The starting design is an antibody Fv directed at a DUF2007 domain-containing protein from Christensenella. All structures and binding effects described here are computed, and none has been measured.

Target: MIPCRRQEILKTPSVQKFSEVKNFLASKQILCDYSIDYRCHTGKCGEMRHLYVRDADYTRACEALRVILGAG

Starting design: VH: QVQLVQSGAEVKKPGASVKLSCKASGYTFTSYGIHWVRQAPGQSLEWLGWIEIKYEITQYSQKFQDRVTITRDTSARTSYMELSSLRSGDTAVYFCARAKDKSPPFLLDYWGKGTLVTVSS VL: DIQMTQSPDSLAVSLGERATINCKSSQSLLSGDDKKNYLAWYQQKPGQPPKVLIYWASTRESGVPDRFSASGSGTDFTLTISSLQAADVAVYYCHQFLLIRLTFGQGTKVEIK

Numbering runs sequentially along each chain, and residues without a VH or VL label belong to the target. CDR-H2 lies along the strand from Glu8 to Thr12, with VH Thr58 pairing backbone to backbone with Lys11 and VH Tyr55 and VH Gln59 adding hydrogen bonds on either side. CDR-L1 and CDR-L3 meet the helix around Thr59 to Arg66, while VH Trp50, VH Glu52 and VH Phe106 reach the tail, Leu69 to Gly72. Each trial modifies the current lead, meaning the best design so far, and is compared with it.

## Trial 1

With VH I57F and VL I100E installed, the Fv is predicted to be a far inferior binder. In the lead, VH Ile57 packs against Leu10, Thr12 and Lys17, and VL Ile100 against Leu65. The variant cannot be placed reliably on the target, so its contacts are unknown. A bulky ring beside the strand or a charge against leucine could each be responsible. Both mutations are dropped.

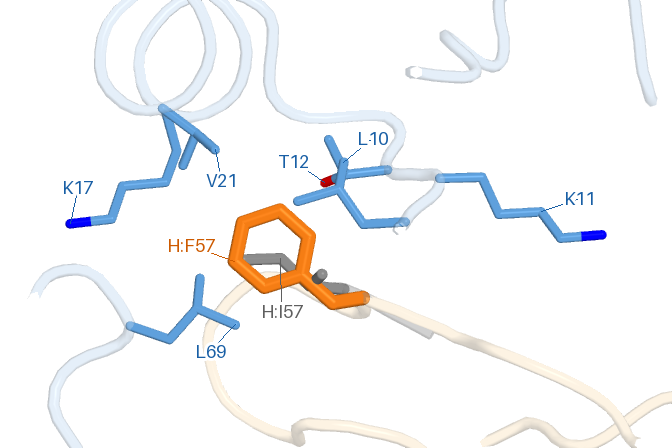
VH I57F near target Leu10, Thr12 and Lys17, with the old side chain gray, the new one orange and target residues blue. Throughout, dashed lines are the polar contacts of just the one model drawn; a bond that most other predictions lack is treated as absent in the text.

## Trial 2

VH S103T brings essentially no predicted change from the current lead. Neither serine nor threonine at this CDR-H3 position touches the target consistently, so the extra methyl group apparently has nothing to engage. Serine stays.

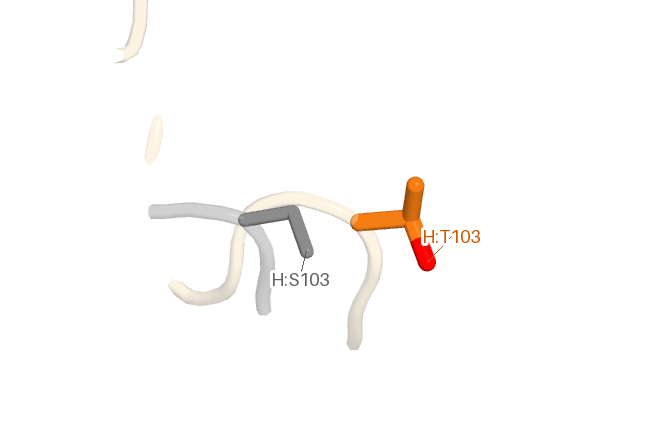
VH S103T, with no target residue near enough to show.

## Trial 3

After VH K100P and VL D34Y, the predicted affinity is higher. VL Asp34 only grazes Arg66, whereas the tyrosine packs on Val67. VH position 100 makes no lasting contact as either residue, but proline may restrain CDR-H3. Nearby, VH Lys102 now meets Gly70, and Arg66 gains packing from VH Pro105 and a backbone hydrogen bond with VL Phe97, although VH Phe106 releases Leu69 and Gly70. The two effects cannot be separated, and the pair becomes the current lead.

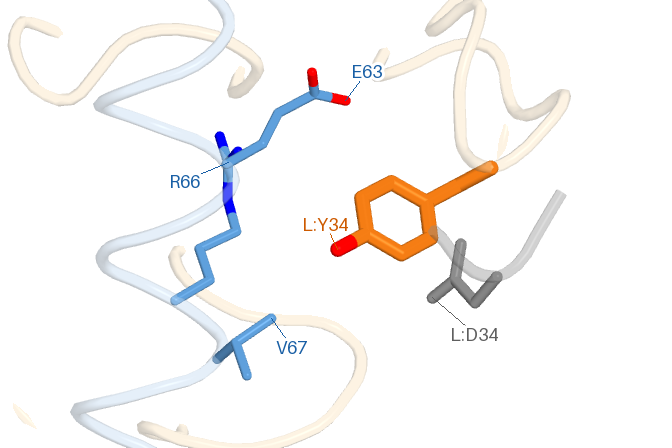
VL D34Y beside target Glu63, Arg66 and Val67.

## Trial 4

VL D33Y is a loss for modelled binding. The CDR-L1 aspartate sits close to the like-charged Glu63, and tyrosine removes that pairing while packing on Val67. Both changes look favorable, so the contacts do not explain the result. Aspartate is retained.

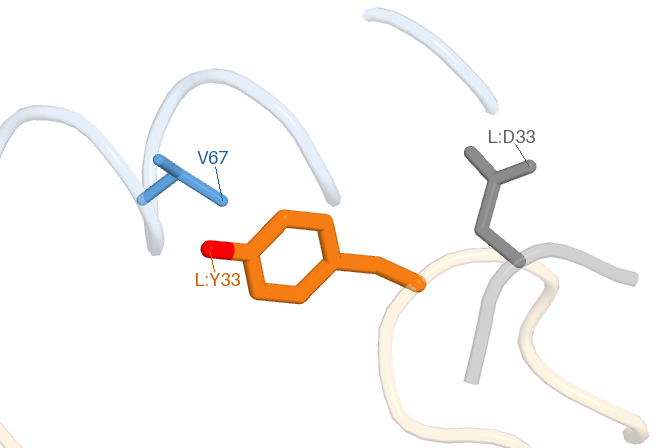
VL D33Y near target Val67, with the previous binder superimposed on the new pose.

## Trial 5

Carrying VL L98F, the Fv is expected to bind worse than the current lead. Leucine at this CDR-L3 position packs on Thr59 and Glu63. Phenylalanine keeps Thr59 and the backbone hydrogen bond to Arg66 but loses Glu63. VL Phe97 also loses its bond to Arg66 and VL Ile100 leaves Ile9, despite new contacts from VL Tyr38 and VH Gln59. The rigid ring probably fits the helix less well, and leucine stays.

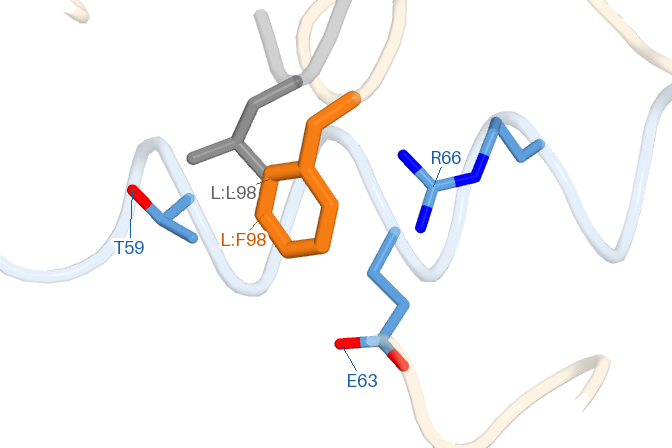
VL L98F with target Thr59, Glu63 and Arg66.

## Trial 6

With VL L102Q installed, the Fv is predicted to be a superior binder. Neither residue has a persistent target contact, and the only interface change is that VL Ile100 leaves Leu65. The contacts offer no explanation, though an indirect effect on the base of CDR-L3 is possible. The mutation joins the current lead.

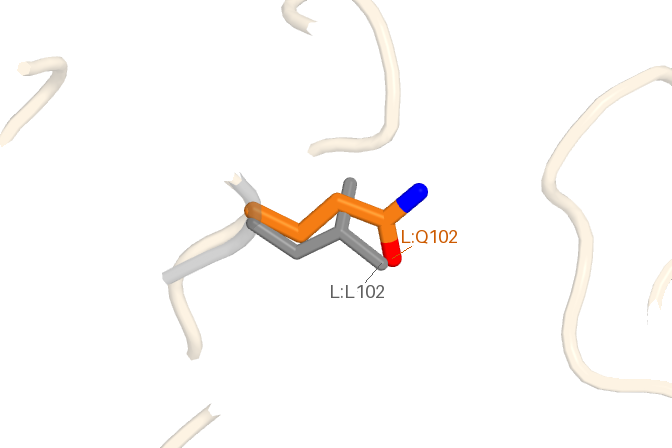
VL L102Q, with no target residue in drawing range.

## Trial 7

VL I100M is a predicted regression from the current lead. Isoleucine now spans Ile9 on the strand and Cys62 on the helix, whereas methionine keeps Cys62 and trades Ile9 for Leu65. Hydrophobicity alone seems insufficient here, and the compact, branched side chain may bridge the two elements better. Isoleucine stays.

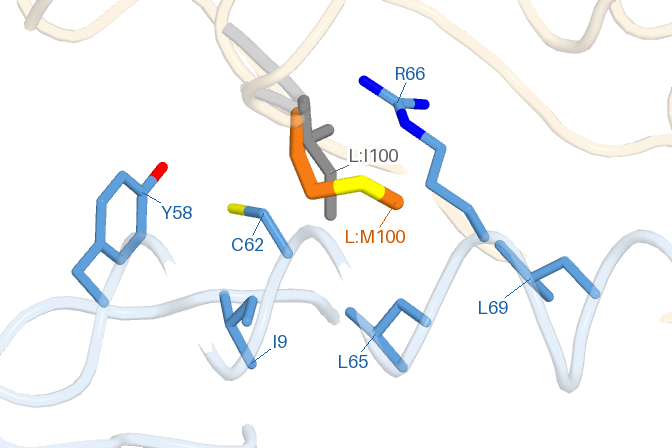
VL I100M among target Ile9, Tyr58, Cys62, Leu65, Arg66 and Leu69.

## Trial 8

After VH E56R, the predicted affinity is much lower. Both side chains pack on Pro13, but neighboring VH Ile57 loses Thr12, and new contacts from VH Trp50, VH Glu52 and VL Arg101 do not compensate. These shifts hardly account for so large a drop. A positive charge may be unwelcome along a segment bearing Lys11 and Lys17. The mutation is discarded.

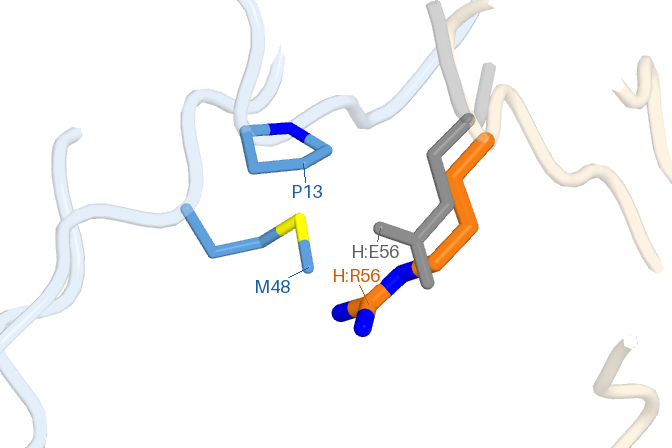
VH E56R with target Pro13 and Met48.

## Trial 9

VL Y38G is a large loss for modelled binding. The CDR-L1 tyrosine packs on Arg66, and glycine has no side chain to take its place. VL Gln27 also loses its hydrogen bond to Thr59, VH Ile57 leaves Thr12, and VH Gln59 shifts from Glu8 toward Ile9 and Tyr58. The ring likely supports both the arginine and the seating of the Fv, so it is kept.

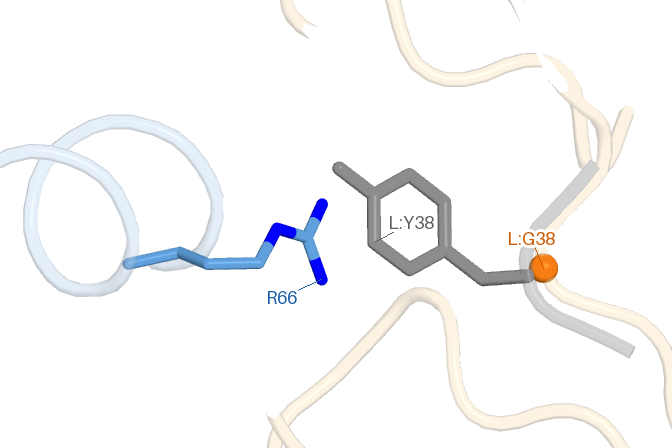
VL Y38G beside target Arg66.

## Trial 10

Carrying VH D101Q, the Fv is expected to bind much like the current lead. Aspartate and glutamine both merely brush Arg66, Leu69 and Gly70, while VL Ile100 regains Leu65. The negative charge at this CDR-H3 position appears to add little despite the nearby arginine. The lead is unchanged.

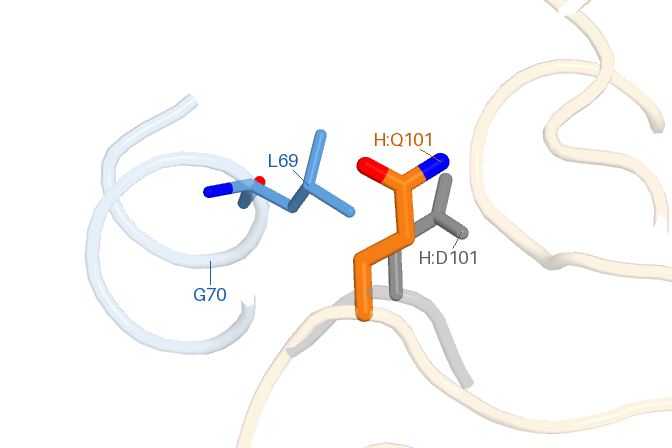
VH D101Q near target Leu69 and Gly70.

## Trial 11

With VH Y55W and VH D101E installed, the Fv is predicted to be a roughly equivalent binder. Tryptophan reproduces the tyrosine's packing on Ser14 and Lys17 and its backbone hydrogen bond to Thr12. Glutamate stays as marginal as aspartate, and VL Ile100 again picks up Leu65. The larger side chains seem to find nothing new, and neither is adopted.

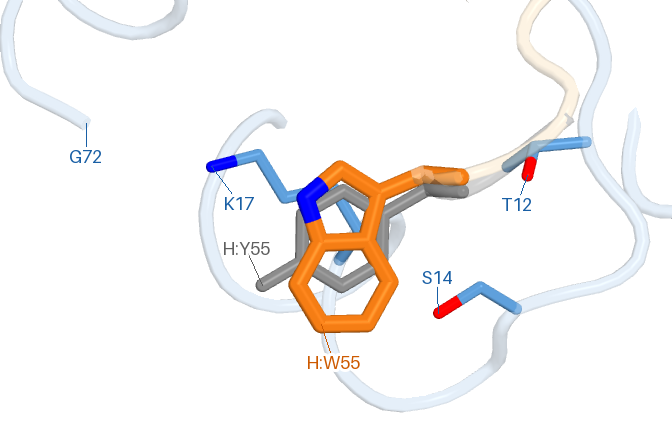
VH Y55W with target Thr12, Ser14, Lys17 and Gly72.

## Trial 12

VH I57Q with VL R101H is a steep predicted regression. VH Gln57 keeps Leu10 but exchanges Thr12 for Lys17. VL Arg101 lightly touches Gln7, Glu8 and Tyr58, and histidine retains only the last. VH Gln59 loses its hydrogen bonds to the backbone of Glu8 and Ile9, though it finds other contacts with Glu8, and VH Tyr60 leaves Lys11. A loosened hold on the strand is a plausible cause, but either mutation could produce it. Both are dropped.

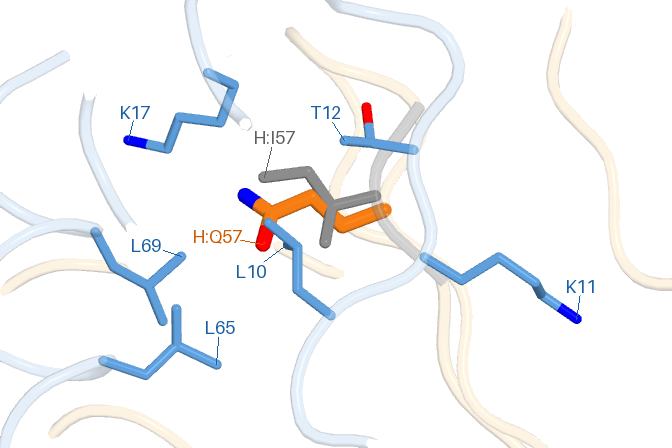
VH I57Q with target Leu10, Lys11, Thr12, Lys17, Leu65 and Leu69.

## Trial 13

After VH D101G and VL F97Y, the predicted affinity is higher. The light contacts of VH position 101 now extend to Ala71 and Gly72. VH His35 and VH Trp50 form hydrogen bonds to the Gly72 backbone, and the tryptophan also packs against it. VL Tyr97 preserves the backbone bond to Arg66, while VL Tyr34 leaves Val67. Glycine may make room for the tail, although a contribution from the new hydroxyl cannot be excluded. The pair becomes the current lead.

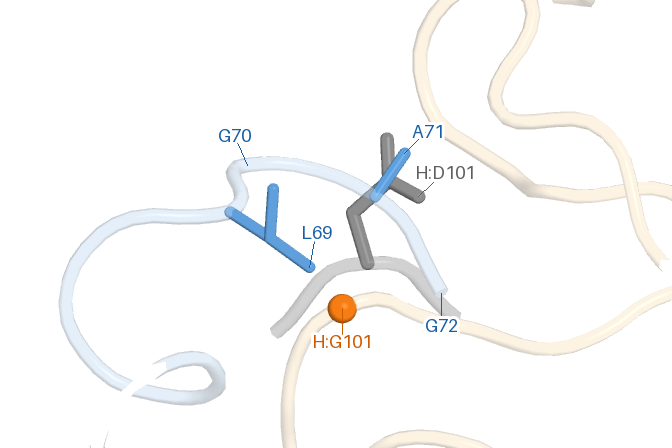
VH D101G beside target Leu69, Gly70, Ala71 and Gly72.

## Trial 14

VH E56D with VH F106R is about neutral for modelled binding. VH Asp56 keeps Pro13 and adds a backbone hydrogen bond to Thr12. VH Arg106 gives up the phenylalanine's packing on Arg66, Leu69 and Gly72 for a hydrogen bond to the Cys62 backbone. On Arg66, VL Tyr34 replaces VL Tyr38, while VH Ala99 loses its bond to Gly72. Gains and losses may cancel, and the lead stands.

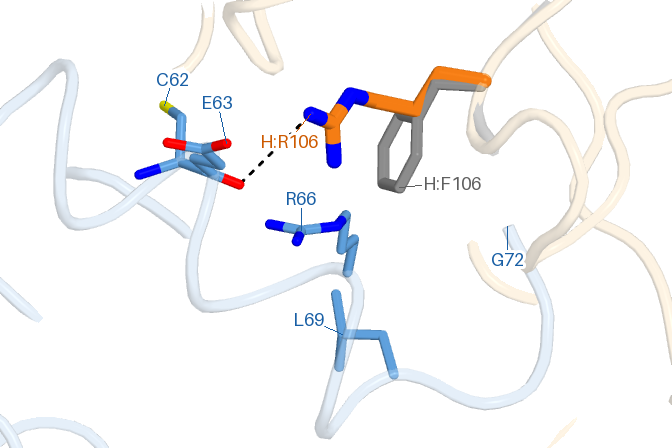
VH F106R among target Cys62, Glu63, Arg66, Leu69 and Gly72.

## Trial 15

Carrying VH A99S and VH G101L, the Fv is expected to bind worse than the current lead. VH Ala99 packs on Gly72 and pairs with its backbone, whereas serine makes no stable contact. VH Leu101 no longer reaches Ala71 or Gly72, and VH His35 and VH Trp50 also lose Gly72. New VL contacts with Gln7, Leu65 and Arg66 do not make up for this. Leucine may crowd out the tail, but serine could share the blame, and neither is kept.

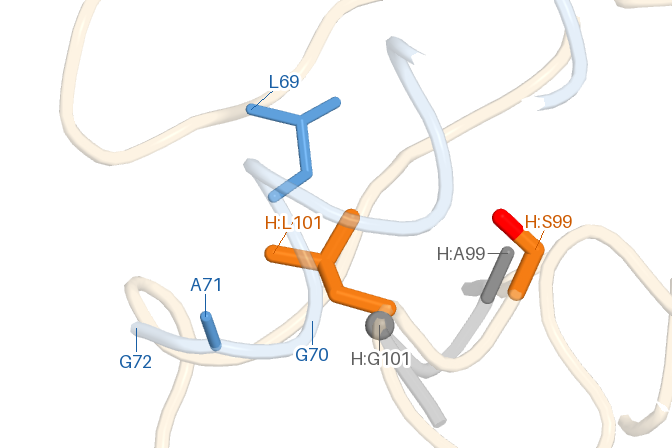
VH G101L and VH A99S with target Leu69, Gly70, Ala71 and Gly72.

## Final design and target preferences

The best design overall comes from trial 13 and carries VH K100P, VH D101G, VL D34Y, VL F97Y and VL L102Q. It is predicted to bind far better than the starting design, with a confidently modelled interface.

Final design: VH: QVQLVQSGAEVKKPGASVKLSCKASGYTFTSYGIHWVRQAPGQSLEWLGWIEIKYEITQYSQKFQDRVTITRDTSARTSYMELSSLRSGDTAVYFCARAPGKSPPFLLDYWGKGTLVTVSS VL: DIQMTQSPDSLAVSLGERATINCKSSQSLLSGDYKKNYLAWYQQKPGQPPKVLIYWASTRESGVPDRFSASGSGTDFTLTISSLQAADVAVYYCHQYLLIRQTFGQGTKVEIK

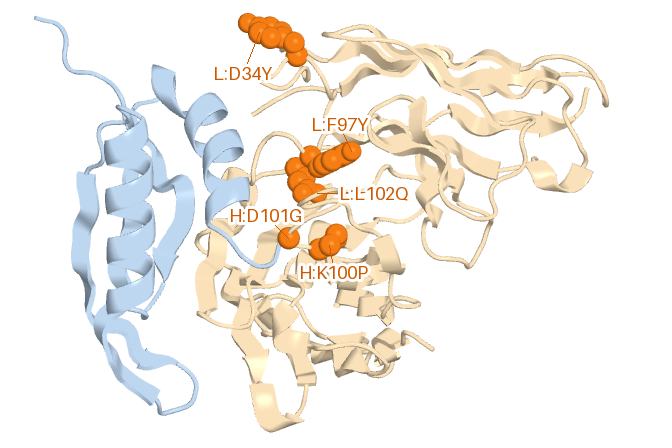
The final complex, with the target pale blue, the binder pale orange and side chains that differ from the start as orange spheres.

The predictions favor a binder that holds the strand, helix and tail together. Along the strand, they favor hydrogen bonds from VH positions 55, 58 and 59, an aromatic residue at VH 55, an acidic one at VH 56 and isoleucine at VH 57. Arginine at VH 56 is strongly disfavored, and both replacements at VH 57 fare badly, though only in paired mutations.

On the helix, they favor the VL Tyr38 ring against Arg66, backbone bonds to that arginine from VL 97 and 98, and aliphatic packing from VL Leu98, VL Leu99 and VL Ile100. Glycine at VL 38, phenylalanine at VL 98, methionine at VL 100 and tyrosine at VL 33 are best avoided. Glutamine is preferred to leucine at VL 102 for reasons that remain unclear.

At the tail, they favor small residues at VH 99 and 101, in a design where VH His35, VH Trp50, VH Ala99 and VH Pro100 all hydrogen-bond to the Gly72 backbone. Gly72 ends the modelled sequence, so this site may differ if the natural chain continues beyond it.